# Shaping an antibody interface against a DUF1858 protein

The target is a DUF1858 domain-containing protein from Planctomycetia: MMCDLDTSIPDWIIEHPETTRVFVDLGLDVHCGGKSLEYVCQHQGLSPPAVLQQLWAAVNQAAAQRTEPGSDN

The starting antibody Fv, with each chain numbered sequentially: VH: EVQLVQSGAEVKKPGESLKISCKGSGYDFTVSRIGWVRQMPGKGLEWMGYIMPYDSSTRYSEKFKVQVTISADKSISTAYLQWSSLKASDTAMYYCARMLSPHISPGYKVVWGQGTLVTVSS VL: DIVMTQTPLSLSVTPGQPASISCRSSQSVYDEDYGNILHWYLQKPGQSPQLLIYEASNRYSGVPDRFSGSGSGTDFTLKISRVEAEDVGVYYCMQTFDGPLTFGQGTKVEIK

Here is the predicted structure of the unmutated complex.
Amino acid sequence: MMCDLDTSIPDWIIEHPETTRVFVDLGLDVHCGGKSLEYVCQHQGLSPPAVLQQLWAAVNQAAAQRTEPGSDN
Amino acid sequence: EVQLVQSGAEVKKPGESLKISCKGSGYDFTVSRIGWVRQMPGKGLEWMGYIMPYDSSTRYSEKFKVQVTISADKSISTAYLQWSSLKASDTAMYYCARMLSPHISPGYKVVWGQGTLVTVSS
Amino acid sequence: DIVMTQTPLSLSVTPGQPASISCRSSQSVYDEDYGNILHWYLQKPGQSPQLLIYEASNRYSGVPDRFSGSGSGTDFTLKISRVEAEDVGVYYCMQTFDGPLTFGQGTKVEIK
């Protein structure tokens, strides 16, 4: 599943558990089921594209660590 | 910790230009609005406007729209408030703030800068 | 623009006695998803404003429970159950429901 600005915060966390820390650090409500990430960002005065960029940075970092040779051993 | 640190007090003459700063630390500066608030001596708080540092978009209170310029340099996590020609009536304390928005969760941090006193006199 | 009107503009309170400050908005600040988008700040002498109450009734982190907020729509109240010396300053209501963001005129609270 590709998460985007239309994806809820709970669904982001289900698909990418590593994003939980990003949401908590930004002070976003992680229990806003039925609201898109974009909607919640706008209501908290956060930039939706800036938040999305941070979420994908966390996802990509986690994916890179899983494939690092050091992480295998 | 989330902090906003403003530049120091200024003493200026009418007609001079001025740019004061607000530097953010402890968070990703680009993600949230930075607002500016004026407090004239002995008076209440007045919202001037804000900037979204991610894309530099601004919104001004109509009262301040032509009087000041709000800008940011996200590469150094800094927002600015600028006058091209100061007037004696610009004498005030100026605060930057990380703006409170409609929904608050327990982790949300509301932060104000310490203020910058600007004095404009002959 | 939403006009925020505070009453009274000044209070003189005996230590240990209650205080009550009213704030009225020129239009509703109620959001169907997030409730009343009305906040209370205290500015102590020589300090930056500090948040006391957010969204009408929620105490911000570290705020003593003698502070409480109530109200809905256009009429809001801040109450201090027992005023202490450290509560001296100017109290502002503020709305962030719709731009431009606006403050009330302030209510100065003094100890007498």

All structures and binding outcomes here are computed predictions, and none has been tested by experiment.

## Heavy-chain CDR1 and CDR2

Round 1 tries heavy Tyr54Asn, and predicted binding goes down. The tyrosine rests against target Ser47, Pro49 and Ala50 and hydrogen-bonds to Gln53. Asparagine yields no reliable pose, perhaps because it is too small and polar to cover that surface. The starting design remains the reference, the best design so far.

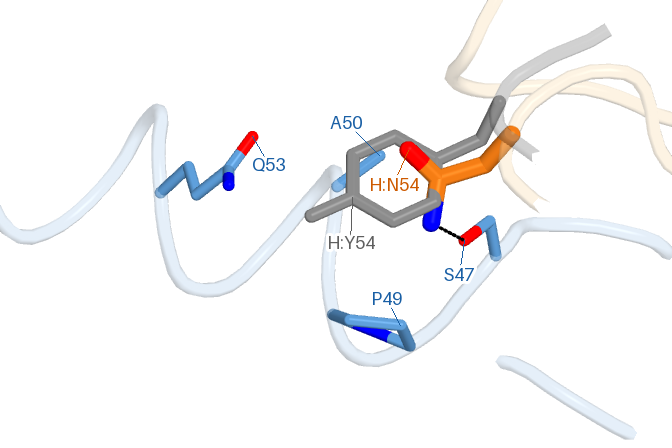
Heavy Tyr54Asn, with the old side chain in gray, the new one in orange, and target Ser47, Pro49, Ala50 and Gln53 in blue. Dashes in these pictures mark polar contacts in a single prediction; the description keeps to bonds found in a majority of the models.

For round 2's heavy Ser32Phe, the predicted affinity improves. Serine only grazes target Gly45 and Leu46, whereas phenylalanine settles against Leu26 and Leu46. Heavy Val31 also gains contact with target Leu46, while heavy Asp28 stops packing against target Gln54. Covering the hydrophobic leucines with a ring is the likely benefit, and this variant becomes the reference.

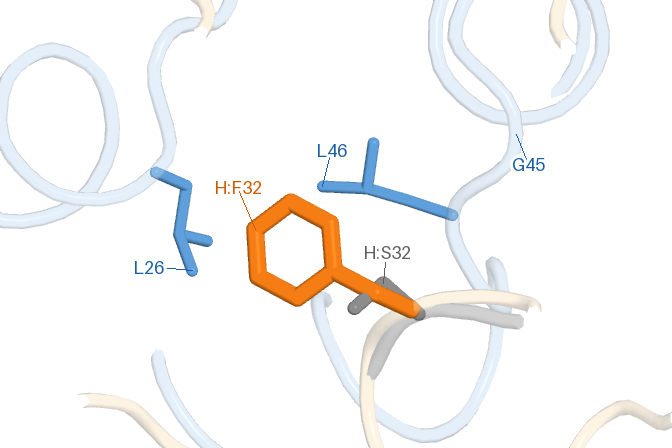
Heavy Ser32Phe beside target Leu26, Gly45 and Leu46.

In round 3, our model estimates that heavy Phe32Tyr leaves binding about the same. Tyrosine keeps both leucine contacts and adds a hydrogen bond to the backbone of target Leu26, while heavy Ser101 gains one to the backbone of target Gln44. The new bonds may only repay the cost of taking polar groups out of water. The reference keeps Phe32.

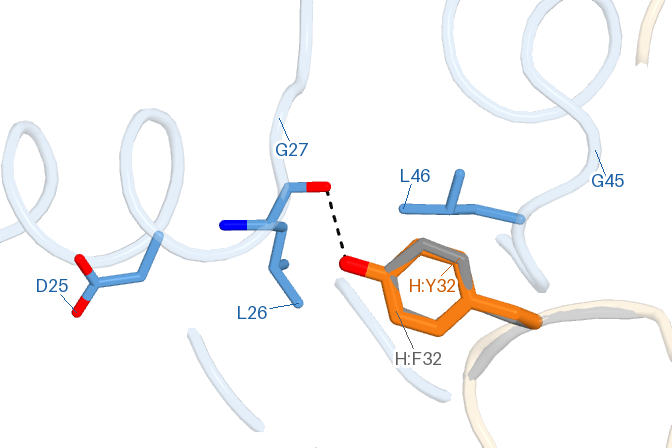
Heavy Phe32Tyr with target Asp25, Leu26, Gly27, Gly45 and Leu46.

## Around the target's His43 to Ser47 stretch

If heavy Ser101Glu is introduced, as in round 4, binding is expected to weaken sharply. Serine, in CDR3, fits against target Gln44, but the glutamate variant cannot be placed with confidence. A longer, charged side chain probably has trouble fitting this close to the end of the target's helix. Ser101 stays.

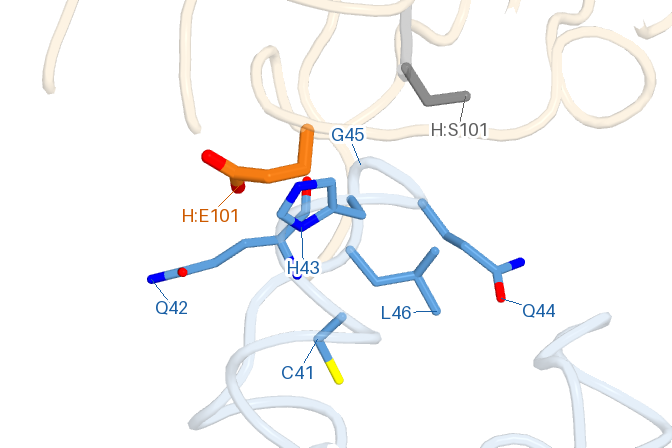
Heavy Ser101Glu laid onto the reference pose, with target Cys41 through Leu46.

With heavy His103Gln in round 5, the antibody is predicted to bind more loosely. Histidine lies against target His43 and Gln44, and its backbone hydrogen-bonds to that of His43. Glutamine could in principle make the same backbone bond, so the ring's packing may be what matters, though there is no dependable pose to confirm it. His103 is retained.

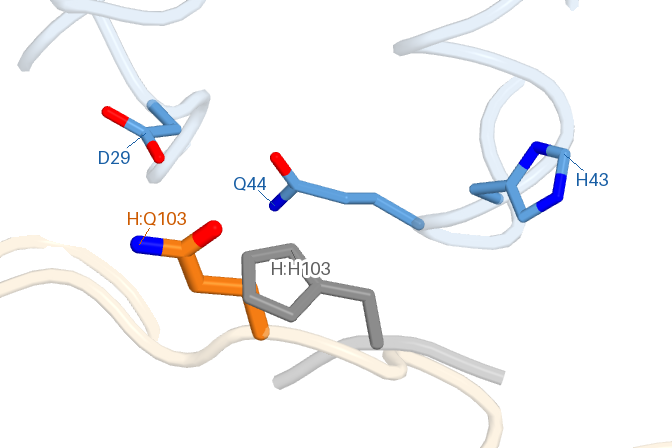
Heavy His103Gln laid onto the reference pose, near target Asp29, His43 and Gln44.

What happens with heavy Met52His in round 6 is that modelled binding drops. Methionine touches both Leu46 and Ser47 in a target loop, while histidine keeps only Leu46. Heavy Tyr54 loses its contact with target Ser47 too. New packing of heavy Asp28 against target Gln54, and of heavy Val31 against target Leu26, does not make up the difference. Flexible methionine seems to follow this loop better than a polar ring, and it stays.

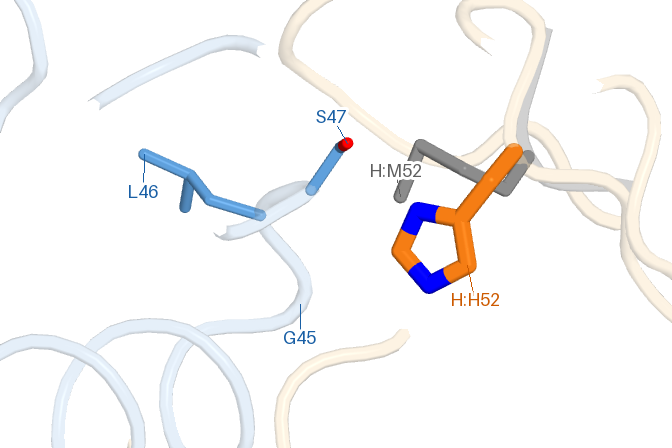
Heavy Met52His next to target Gly45, Leu46 and Ser47.

For the heavy Ser105Thr variant in round 7, the computed affinity declines. Serine hydrogen-bonds to target Gln44 and the backbone of Gly27, and also touches Asp29. Threonine manages only a glancing contact with Gly27. It still has a hydroxyl, but its extra methyl group may keep that hydroxyl from lining up with its partners. The reference is unchanged.

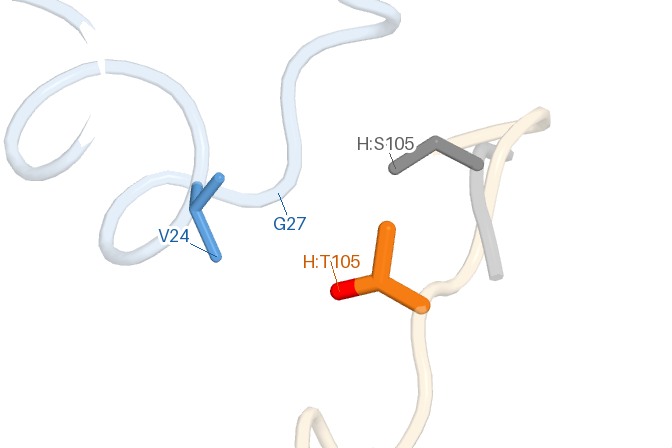
Heavy Ser105Thr, with the earlier binder laid onto the new pose, near target Val24 and Gly27.

Our model estimates that heavy Pro102Phe, in round 8, boosts binding. Both residues sit against target His43, but phenylalanine adds a backbone-to-backbone hydrogen bond with it. Proline restricts the backbone and has no amide hydrogen to donate, so the gain may owe as much to removing proline as to adding an aromatic ring. Phe102 joins Phe32 in the reference.

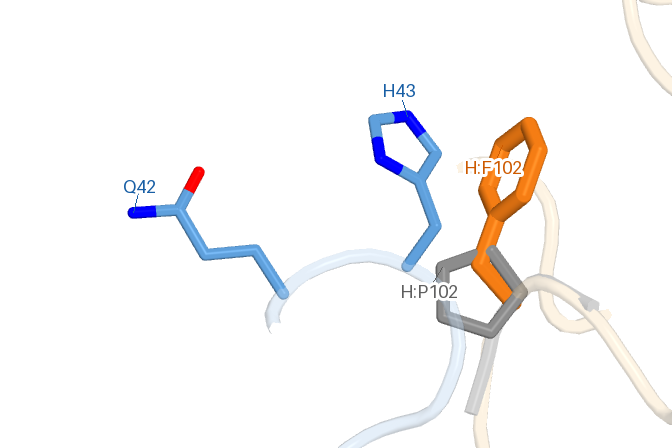
Heavy Pro102Phe alongside target Gln42 and His43.

## The heavy-chain loops around target Leu46

If heavy Val31Asp goes into the binder, as in round 9, predicted binding weakens greatly. Valine nestles against target Leu46 and Ala50, with a main-chain hydrogen bond to Ser47. The aspartate variant finds no convincing pose, plausibly because burying a charge against those nonpolar residues is costly. Val31 remains.

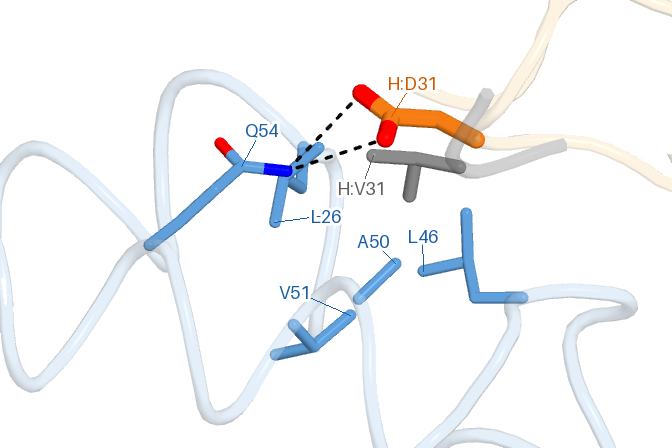
Heavy Val31Asp among target Leu26, Leu46, Ala50, Val51 and Gln54.

Once heavy Met52Asn is in place for round 10, the antibody is modelled to bind far more loosely. No trustworthy pose emerges to show what becomes of methionine's contacts with target Leu46 and Ser47. Together with the histidine result, this suggests that the position needs both reach and nonpolar character. The reference keeps Met52.

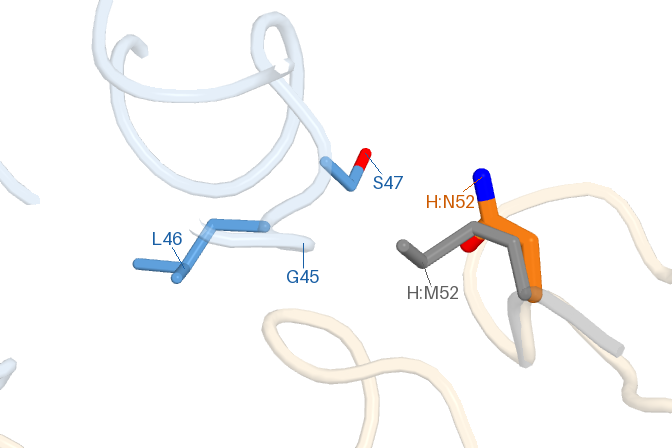
Heavy Met52Asn with target Gly45, Leu46 and Ser47.

Round 11 brings heavy Tyr108Ser, and predicted binding goes up by a large margin. Tyrosine hydrogen-bonds to the backbone of target Gln44, whereas serine merely brushes Gly27 and Gln44. These contacts do not explain the gain. One possibility is that a smaller residue lets heavy CDR3 settle with less crowding. Ser108 is carried forward in the new reference.

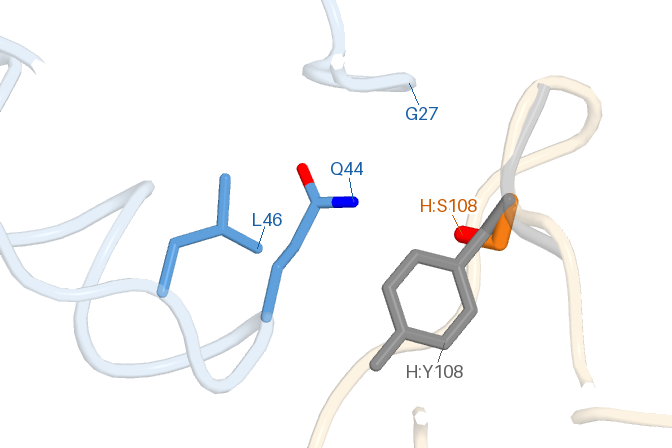
Heavy Tyr108Ser near target Gly27, Gln44 and Leu46.

For heavy Val31Asn in round 12, the expected affinity falls. Asparagine preserves the backbone bond to target Ser47 and adds a hydrogen bond to Gln54, but gives up valine's packing against Leu46 and Ala50. Heavy Asp28 also loses its hydrogen bond to target Gln54, as does heavy Ser101 to the backbone of target Gln44. As with aspartate, a polar group appears to be a poor trade for nonpolar contact, and Val31 stays.

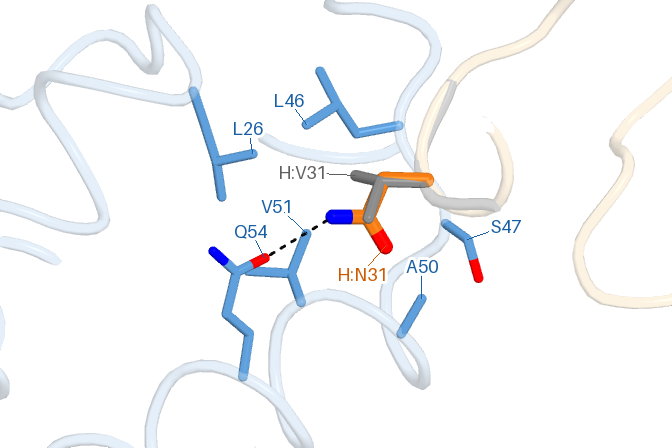
Heavy Val31Asn with target Leu26, Leu46, Ser47, Ala50, Val51 and Gln54.

## Light-chain CDR1 and heavy-chain CDR2

In round 13, our model estimates that light Ile37Leu diminishes binding. Neither residue makes a consistent contact with the target, so the interface offers no direct explanation. Moving the side chain's branch point might alter how light CDR1 is supported. The reference keeps Ile37.

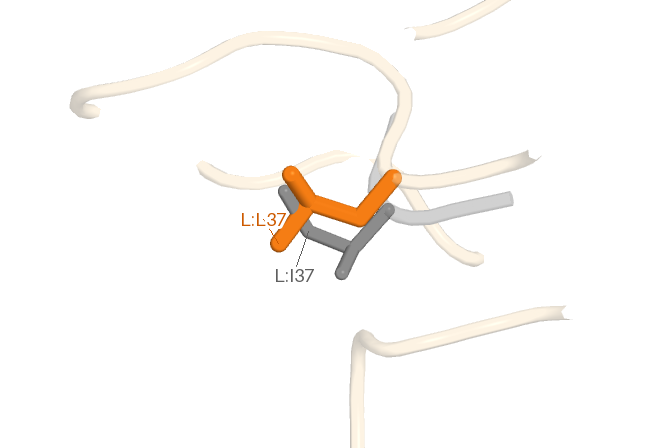
Light Ile37Leu, with no target residue close enough to be drawn.

If round 14's heavy Tyr54Gly is introduced, binding is predicted to become much weaker. Glycine makes no lasting contact, forfeiting both the packing against target Ser47, Pro49 and Ala50 and the hydrogen bond to Gln53. Leaving that surface uncovered probably accounts for the loss, and glycine may also loosen the loop. Tyr54 is retained.

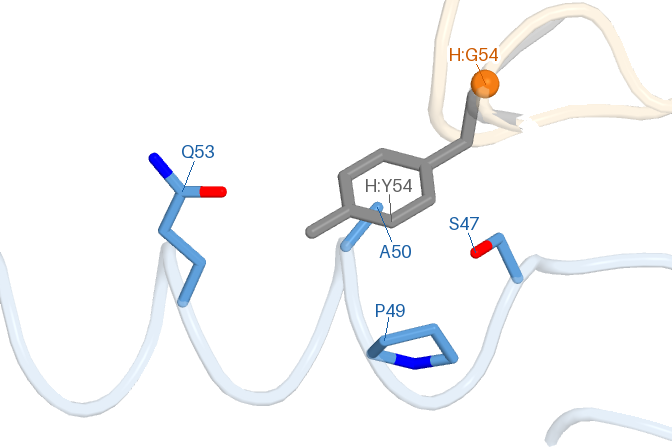
Heavy Tyr54Gly facing target Ser47, Pro49, Ala50 and Gln53.

With the heavy Tyr54Phe substitution in round 15, the antibody is expected to bind about as before. Phenylalanine covers target Ser47, Pro49 and Ala50, and rests against Gln53 instead of hydrogen-bonding to it. Set beside asparagine and glycine, this suggests that the ring does most of the work and the hydroxyl is dispensable. The reference keeps Tyr54.

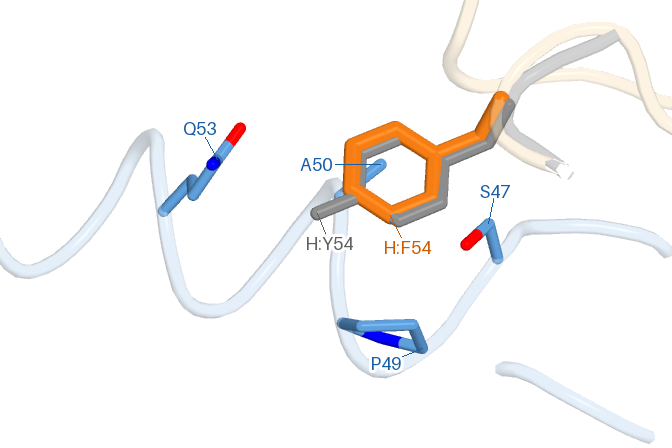
Heavy Tyr54Phe facing target Ser47, Pro49, Ala50 and Gln53.

## The interface as a whole

The best design in the series carries heavy Ser32Phe + Pro102Phe + Tyr108Ser. It has a confidently modelled interface and is predicted to bind far better than the starting design.

Its sequence is: VH: EVQLVQSGAEVKKPGESLKISCKGSGYDFTVFRIGWVRQMPGKGLEWMGYIMPYDSSTRYSEKFKVQVTISADKSISTAYLQWSSLKASDTAMYYCARMLSFHISPGSKVVWGQGTLVTVSS VL: DIVMTQTPLSLSVTPGQPASISCRSSQSVYDEDYGNILHWYLQKPGQSPQLLIYEASNRYSGVPDRFSGSGSGTDFTLKISRVEAEDVGVYYCMQTFDGPLTFGQGTKVEIK

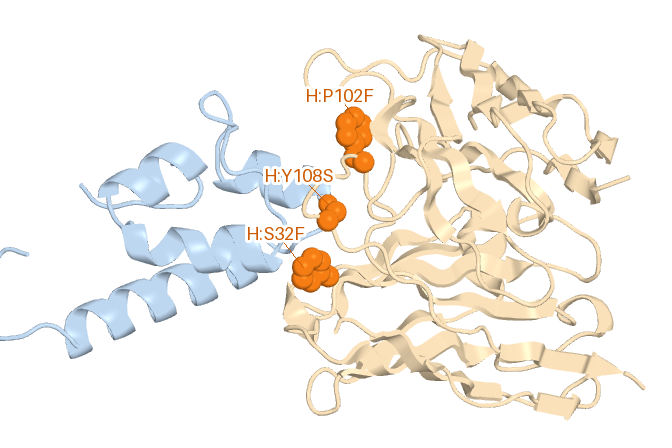
The whole final complex, with the target in pale blue, the binder in pale orange and the side chains that differ from the start as orange spheres.

The predictions favor nonpolar cover for target Leu26, Leu46, Pro49 and Ala50. On the heavy chain, that means valine at 31, methionine at 52 and aromatic rings at 32 and 54, where phenylalanine and tyrosine do about equally well.

Around target His43 and Gln44, they favor backbone hydrogen bonds and close packing from heavy Phe102 and His103, with small serines at heavy 101, 105 and 108. Other modelled contacts go untested by substitution: heavy Asp28, Arg33 and Met99 meet target Gln54, Gly45 and Gln44 respectively, light Asp33 forms a salt bridge with target Lys35, and light Tyr34 lies against target Tyr39 and His43.

The predictions argue against polar replacements at heavy 31 and 52, losing the ring at heavy 54 or 103, proline at heavy 102, and the larger side chains tried at heavy 101, 105 and 108. They also counsel care with conservative swaps, since even leucine in place of light Ile37, which has no steady contact with the target, lowers predicted binding.